Biochemist: The target is PTS sugar transporter subunit IIB from Erysipelotrichaceae.

Target sequence: MRILIICSSGMSSSVLVTNMQNAALALKIPAEIKALGRDESSQITLDYDVILLAPQARYQKDRFVKATNGQIPIEVIDPSSYGMLDGKKVLEQALRIAGK

Starting binder sequence: GAGEVANIVLKADLSLEALEDLKFVAEILYYANFEGESFDPNIVVNRMKEKHKDDPDVLEAIDYLVTFSEKELEEAMAFLDRMIRKKVAEEENN

In silico complex, binder last:
Amino acid sequence: MRILIICSSGMSSSVLVTNMQNAALALKIPAEIKALGRDESSQITLDYDVILLAPQARYQKDRFVKATNGQIPIEVIDPSSYGMLDGKKVLEQALRIAGK
Amino acid sequence: GAGEVANIVLKADLSLEALEDLKFVAEILYYANFEGESFDPNIVVNRMKEKHKDDPDVLEAIDYLVTFSEKELEEAMAFLDRMIRKKVAEEENN
């Protein structure tokens, strides 16, 4: 499963990705997790199963829906999960959206 | 209350990024202090203060937010949401 995270500056996206990868390993789920900043949206492709937005990025959700032609589910990360870099909760949110 | 944050936002003409970060801080404080979630909101508060350390208006707004009641945070979040949406619409039209 391929998960794209759209992050905001001032948060440790590498720590969040690492925590999500560790949670995926513990659940025995093959997951590929990538983080991009909001200014890197031109790098978005249709090769993702789910897109998660940092709470600060929620206001650009329509831009990402348009960029993916509505073909990829997009959800805002629960603020507490993002703020605490809770990789397990964020991964579980991604699985719910993907129907897992 | 929320009027102090509104005064700062309107007088300083804060950037979209600053408004989004203030809304995020308000949400974190709301969930940690009043919605029963068990985490330390100061982790986020301190990160956002470091990010905006050179902007005294943002720092003052954060300092107000950390003192707010549940109702004041709800009012601030609603105000910030409206201001962010307005600023996003302005940038999309330019």

Structural biologist: All the structures and outcomes here are computed predictions, with no experimental measurement behind them.

Biochemist: What does S38→G do, in a loop of the binder?

Structural biologist: Predicted binding is essentially unchanged, so the starting design remains the reference, the best design so far against which each mutant is judged. Neither serine nor glycine makes lasting contact with the target. Elsewhere, binder M48 comes to rest against target G10, and binder E37 loses its hydrogen bond to target S80, with no clear net effect.

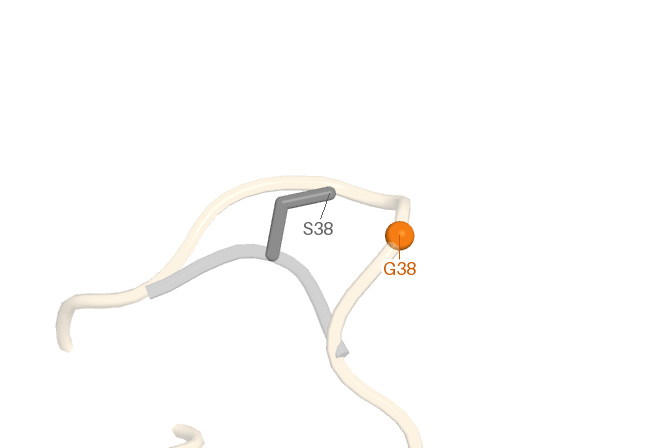
S38→G, with the old binder laid onto the new pose, the old side chain gray and the new one orange; target residues, blue in close-ups, are too distant to be drawn. The close-ups each come from a single predicted structure, whose polar contacts are dashed; the text counts only contacts that most of the models share.

Biochemist: And K23→F, in the binder's helix 2?

Structural biologist: This mutant is a poorer predicted binder, so the replacement is dropped. The lysine sits near the like charge of target R58, but it also hydrogen-bonds to target Y59. Phenylalanine gives up that bond and only grazes R58. Nearby, binder E20 trades its salt bridge with target R38 and its hydrogen bond to target Q60 for bonds to target S9, which binder E17 releases. These losses may outweigh the relief from repulsion.

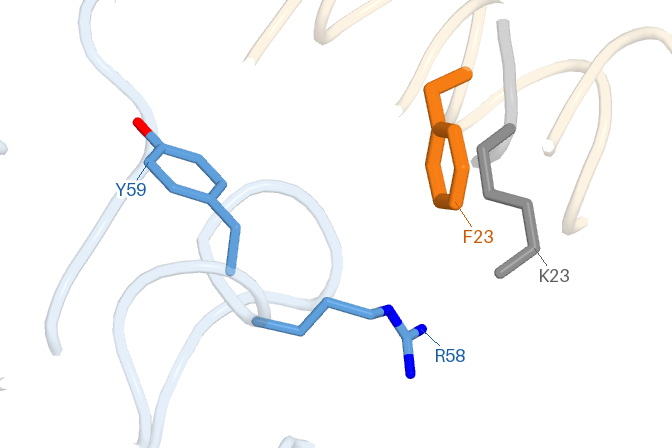
K23→F beside target R58 and Y59.

Biochemist: How does E37→F fare, back in the loop?

Structural biologist: Predicted affinity decreases, and the reference keeps E37. Glutamate hydrogen-bonds to target S80, whereas the ring hardly reaches it. A serine hydroxyl probably has little to offer a large hydrophobic group. The lost bond may not be the whole explanation, since it also disappears with S38→G at no evident cost.

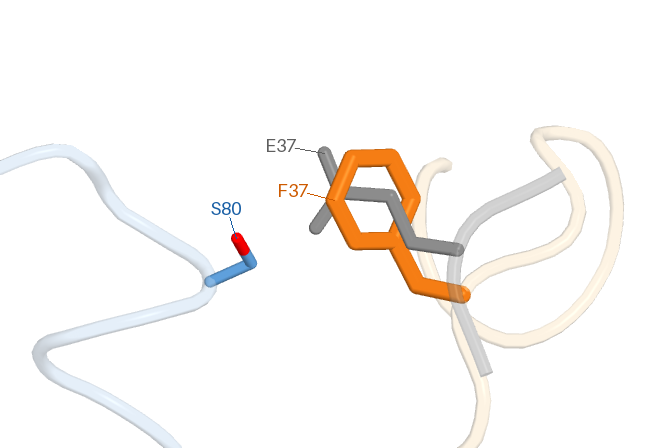
E37→F next to target S80.

Biochemist: What about A26→G, in helix 2?

Structural biologist: It outperforms the reference in silico and takes its place. The contacts don't explain why: neither residue steadily engages the target, and glycine usually makes a helix less stable.

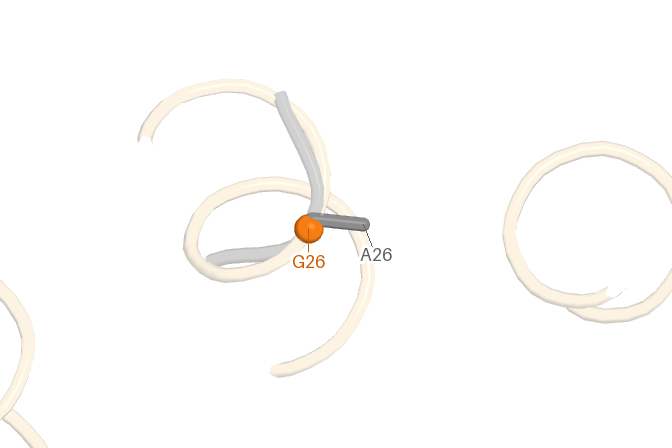
A26→G, with no target residue near enough to be drawn.

Biochemist: With G26 carried forward, what happens with F24→Q in the same helix?

Structural biologist: Predicted binding is far weaker, so F24 stays. Its ring nestles among target P55, Q56, P79 and Y82, where the prolines and tyrosine offer a largely nonpolar surface. With glutamine, the binder has no reliable modelled placement, so there are no new contacts to describe. A flexible, polar amide is presumably a poor substitute for the ring on that surface.

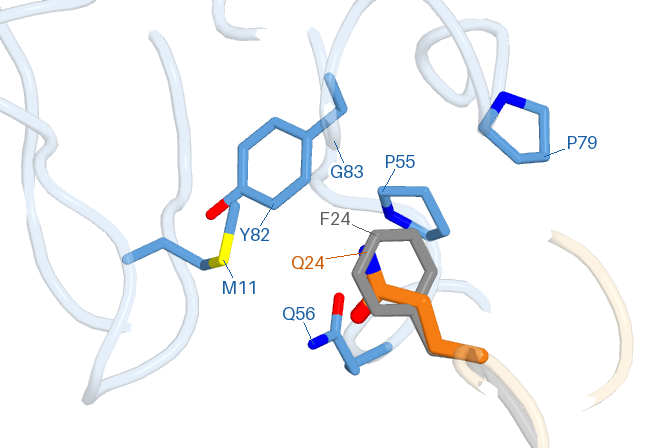
F24→Q laid onto the earlier design's pose, with target M11, P55, Q56, P79, Y82 and G83.

Biochemist: One turn along the helix, what does E27→R do?

Structural biologist: Predicted affinity is much lower, and the reference stands. Binder E27 forms a salt bridge with target R58. The mutant cannot be positioned with confidence, but the likely trouble is that an attraction gives way to two positive side chains facing each other.

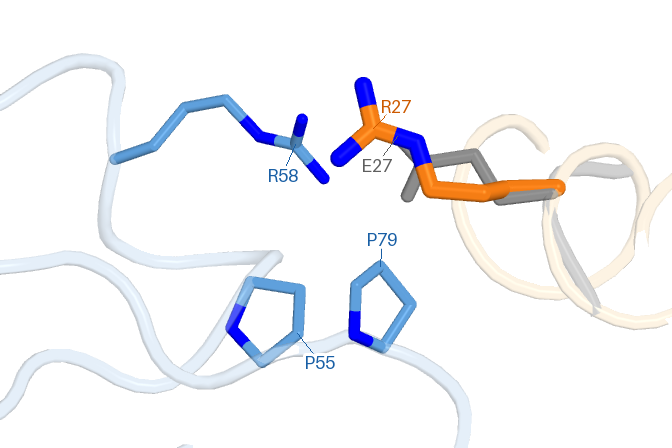
E27→R laid onto the earlier design's pose, near target P55, R58 and P79.

Biochemist: Over in the binder's helix 5, how about D81→L?

Structural biologist: It underperforms in silico by a wide margin and is not kept. Aspartate hydrogen-bonds to target Y59, while leucine merely lies against it. Binder R85 also loses touch with that tyrosine, and binder E20 gains contact with it but loses its bond to target Q60. I infer that nonpolar contact here cannot make up for the polar arrangement around the tyrosine.

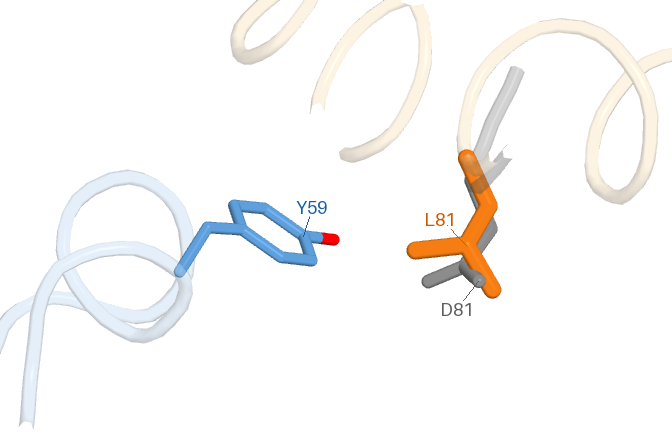
D81→L beside target Y59.

Biochemist: And D21→I, in helix 2?

Structural biologist: The mutant is a far poorer predicted binder, so D21 is retained. The aspartate hydrogen-bonds to target Q56, and with isoleucine no dependable complex emerges. An isoleucine side chain cannot form that bond, which may leave the target glutamine short of a polar partner right beside binder F24.

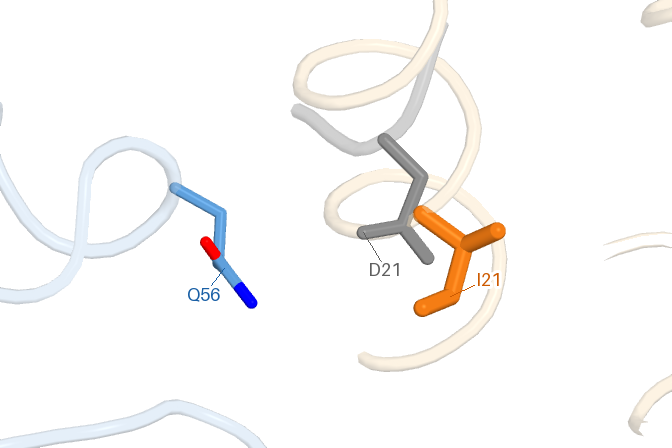
D21→I next to target Q56.

Biochemist: What comes of I84→P, in helix 5?

Structural biologist: Predicted affinity decreases sharply, leaving the reference as it is. Binder I84 leans on target Y59, whereas the mutant's position on the target is uncertain. Proline lacks the backbone NH that helical hydrogen bonding needs, so it may distort the stretch that also presents binder D81 and R85 to that tyrosine.

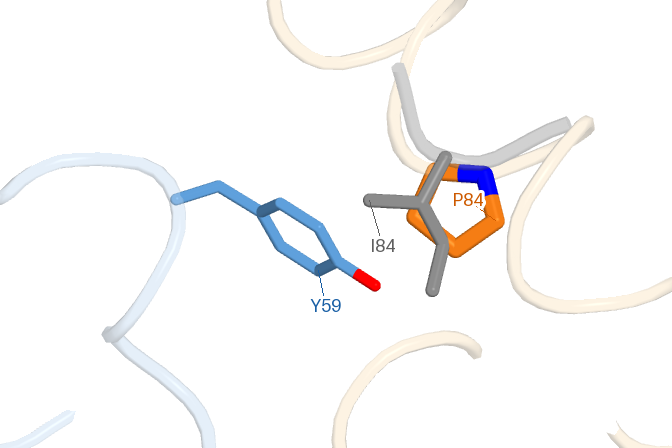
I84→P beside target Y59.

Biochemist: How does the pair K23→F + I84→T compare?

Structural biologist: Predicted binding is stronger, and this mutant becomes the reference. Binder F23 now lies against target R58, in place of the lysine with its like charge and its bond to target Y59. An aromatic face can suit arginine's flat, positive group. Binder T84 maintains the contact that isoleucine makes with Y59. Elsewhere, binder E20 gains contact with target Y59 and binder E27 with target P79, while binder M48 leaves target M11.

Neither replacement can take the credit alone. K23→F by itself underperforms in silico in the starting design, I84→T never appears separately, and G26 is now present too. The value of F23 seems to depend on its surroundings.

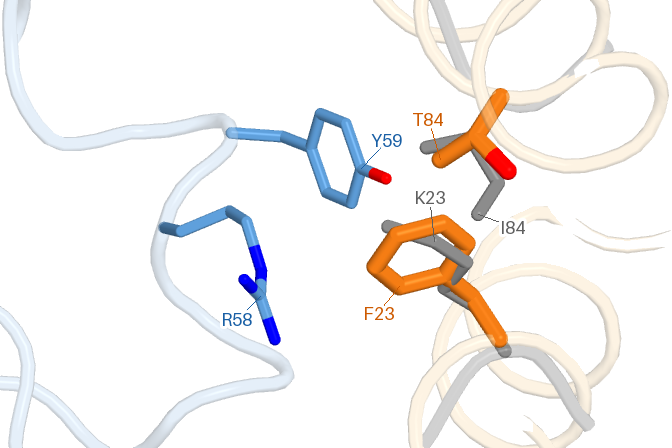
K23→F + I84→T with target R58 and Y59.

Biochemist: From that reference, what does F23→L give?

Structural biologist: Lower predicted affinity, so F23 stays. Leucine rests on target Y59 rather than target R58, and binder E20 loses its own contact with the tyrosine. In this background, a flat ring against the arginine appears more useful than hydrophobic bulk alone.

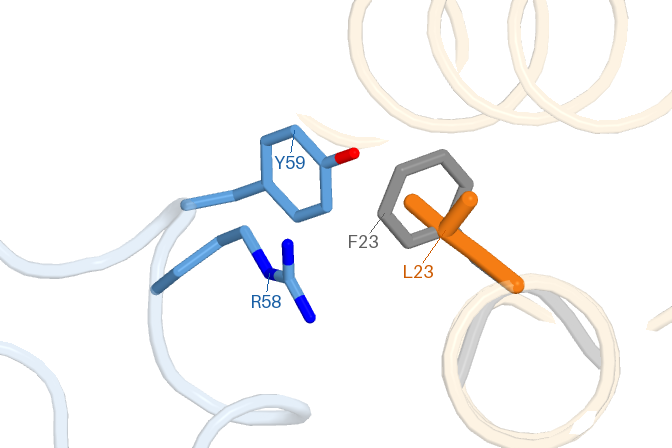
F23→L near target R58 and Y59.

Biochemist: What about K51→E, in the binder's helix 3?

Structural biologist: Predicted affinity is about the same, and the reference keeps its lysine. Binder K51 hydrogen-bonds to target S8 and S9, including the S9 backbone, while glutamate only brushes target S12. Losing those bonds and reversing the charge with so little effect suggests that they contribute little, perhaps because water can satisfy the same groups.

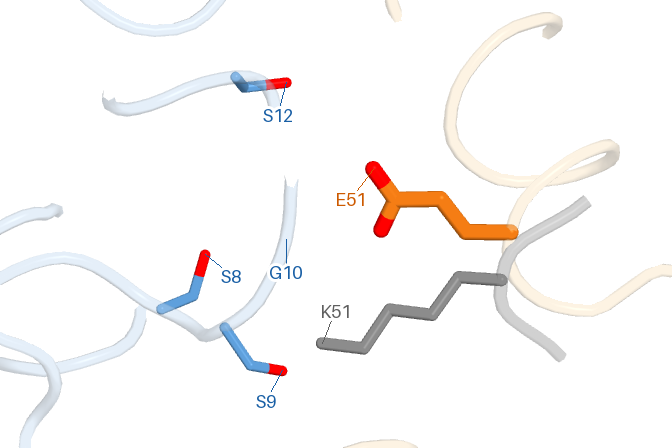
K51→E with target S8, S9, G10 and S12.

Biochemist: And Y31→R, in helix 2?

Structural biologist: Predicted affinity increases, and R31 is carried into the new reference. Tyrosine sits against target P79. Arginine preserves that contact and adds a salt bridge with target D78. Its long hydrocarbon stem can plausibly stand in for the ring while its charged tip reaches the carboxylate, which would account for the gain.

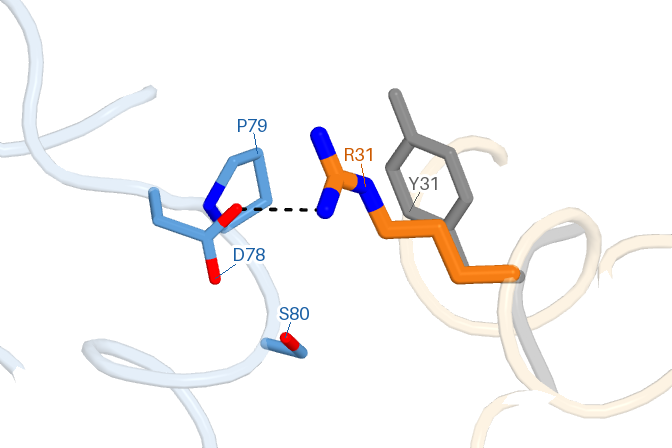
Y31→R beside target D78, P79 and S80.

Biochemist: How does V44→A do, in helix 3?

Structural biologist: Predicted binding is weaker, so valine is retained. Both side chains touch target G83, but in the mutant binder F24 loses contact with target P79, while binder R47 picks up target L85. Valine's extra bulk may fill the space over the glycine better and help keep the binder's ring seated.

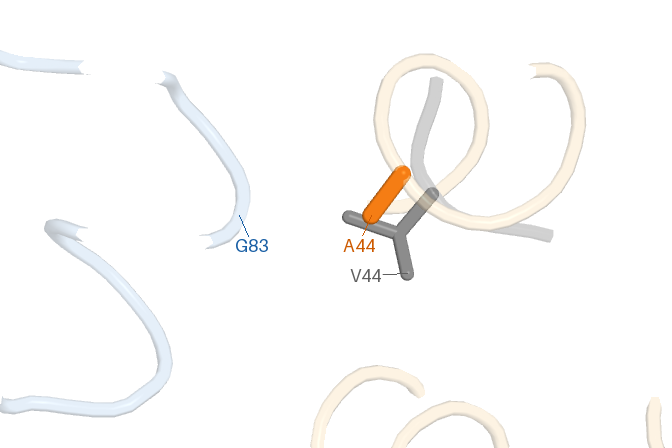
V44→A next to target G83.

Biochemist: Returning to helix 2, what does F24→V do?

Structural biologist: It underperforms heavily in silico and is set aside. In place of the ring's fit against target P55, Q56, P79 and Y82, there is no trustworthy arrangement of the two proteins. Being hydrophobic is apparently not enough, and valine is probably too short to span this patch.

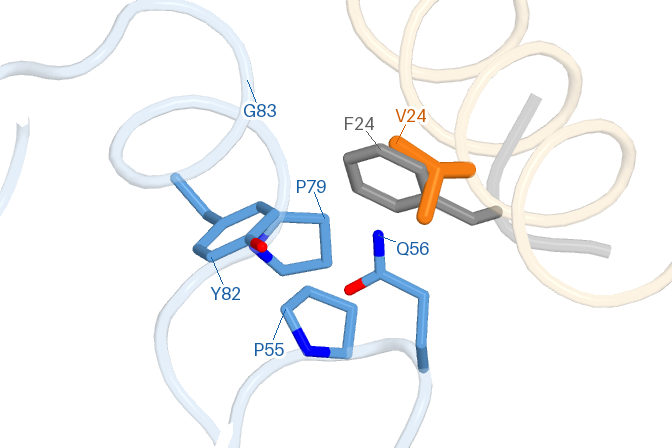
F24→V with target P55, Q56, P79, Y82 and G83.

Biochemist: And F24→M?

Structural biologist: Predicted affinity is far lower, and the reference keeps F24. Methionine reaches target Y82 but not target P55, Q56 or P79. Binder E20 also loses its hold on target Y59 and Q60, and new contacts from binder R47 and D81 do not compensate. Together with glutamine and valine, this suggests that the site needs the breadth and rigidity of an aromatic ring.

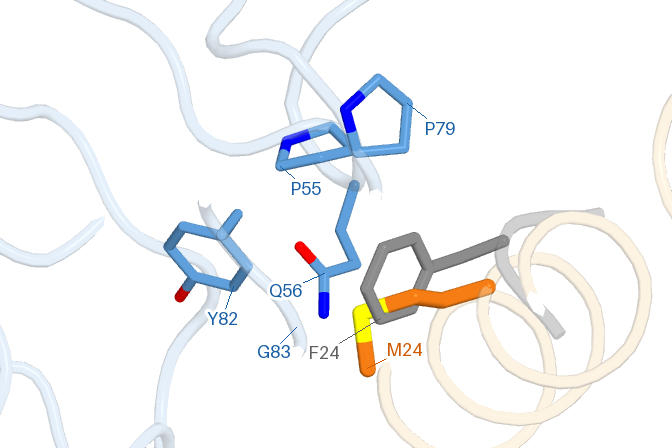
F24→M with target P55, Q56, P79, Y82 and G83.

Biochemist: Which design comes out best overall?

Structural biologist: The one carrying K23→F + A26→G + Y31→R + I84→T. It is a far better predicted binder than the starting design, and its interface is modelled with confidence.

Final binder sequence: GAGEVANIVLKADLSLEALEDLFFVGEILYRANFEGESFDPNIVVNRMKEKHKDDPDVLEAIDYLVTFSEKELEEAMAFLDRMTRKKVAEEENN

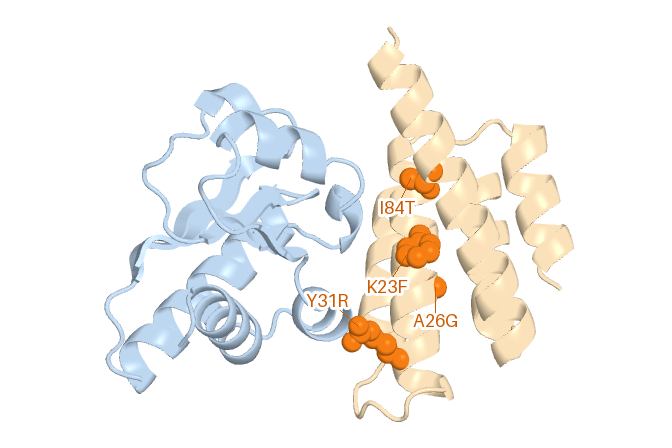
The whole final complex, with the target pale blue, the binder pale orange and the side chains that differ from the start as orange spheres.

Biochemist: So what does this target want from a binder?

Structural biologist: The predictions favor an interface built on binder helix 2, with phenylalanine at position 24 covering target P55, Q56, P79 and Y82. Around it they favor matched polar partners: binder D21 for target Q56, binder E27 for target R58, and binder R31 for target D78. Binder F23 against target R58 is favored in the company of G26 and T84, although the benefit of G26 itself is unexplained.

On one flank, target Y59 is best served by a hydrogen-bonding aspartate at binder position 81, with threonine or isoleucine at 84. On the other, the predictions prefer binder V44 over target G83 and the polar binder E37 by target S80. Binder E20 also pairs with target R38 and Q60, and binder F39 and I43 cover target M84, but no replacement probes their importance. Binder positions 38 and 51 tolerate the replacements tried.

The predictions argue against glutamine, valine or methionine at binder position 24, hydrophobic replacements for the acidic residues at 21, 37 and 81, a positive charge at 27, leucine in place of the ring at 23, alanine at 44, and proline at 84.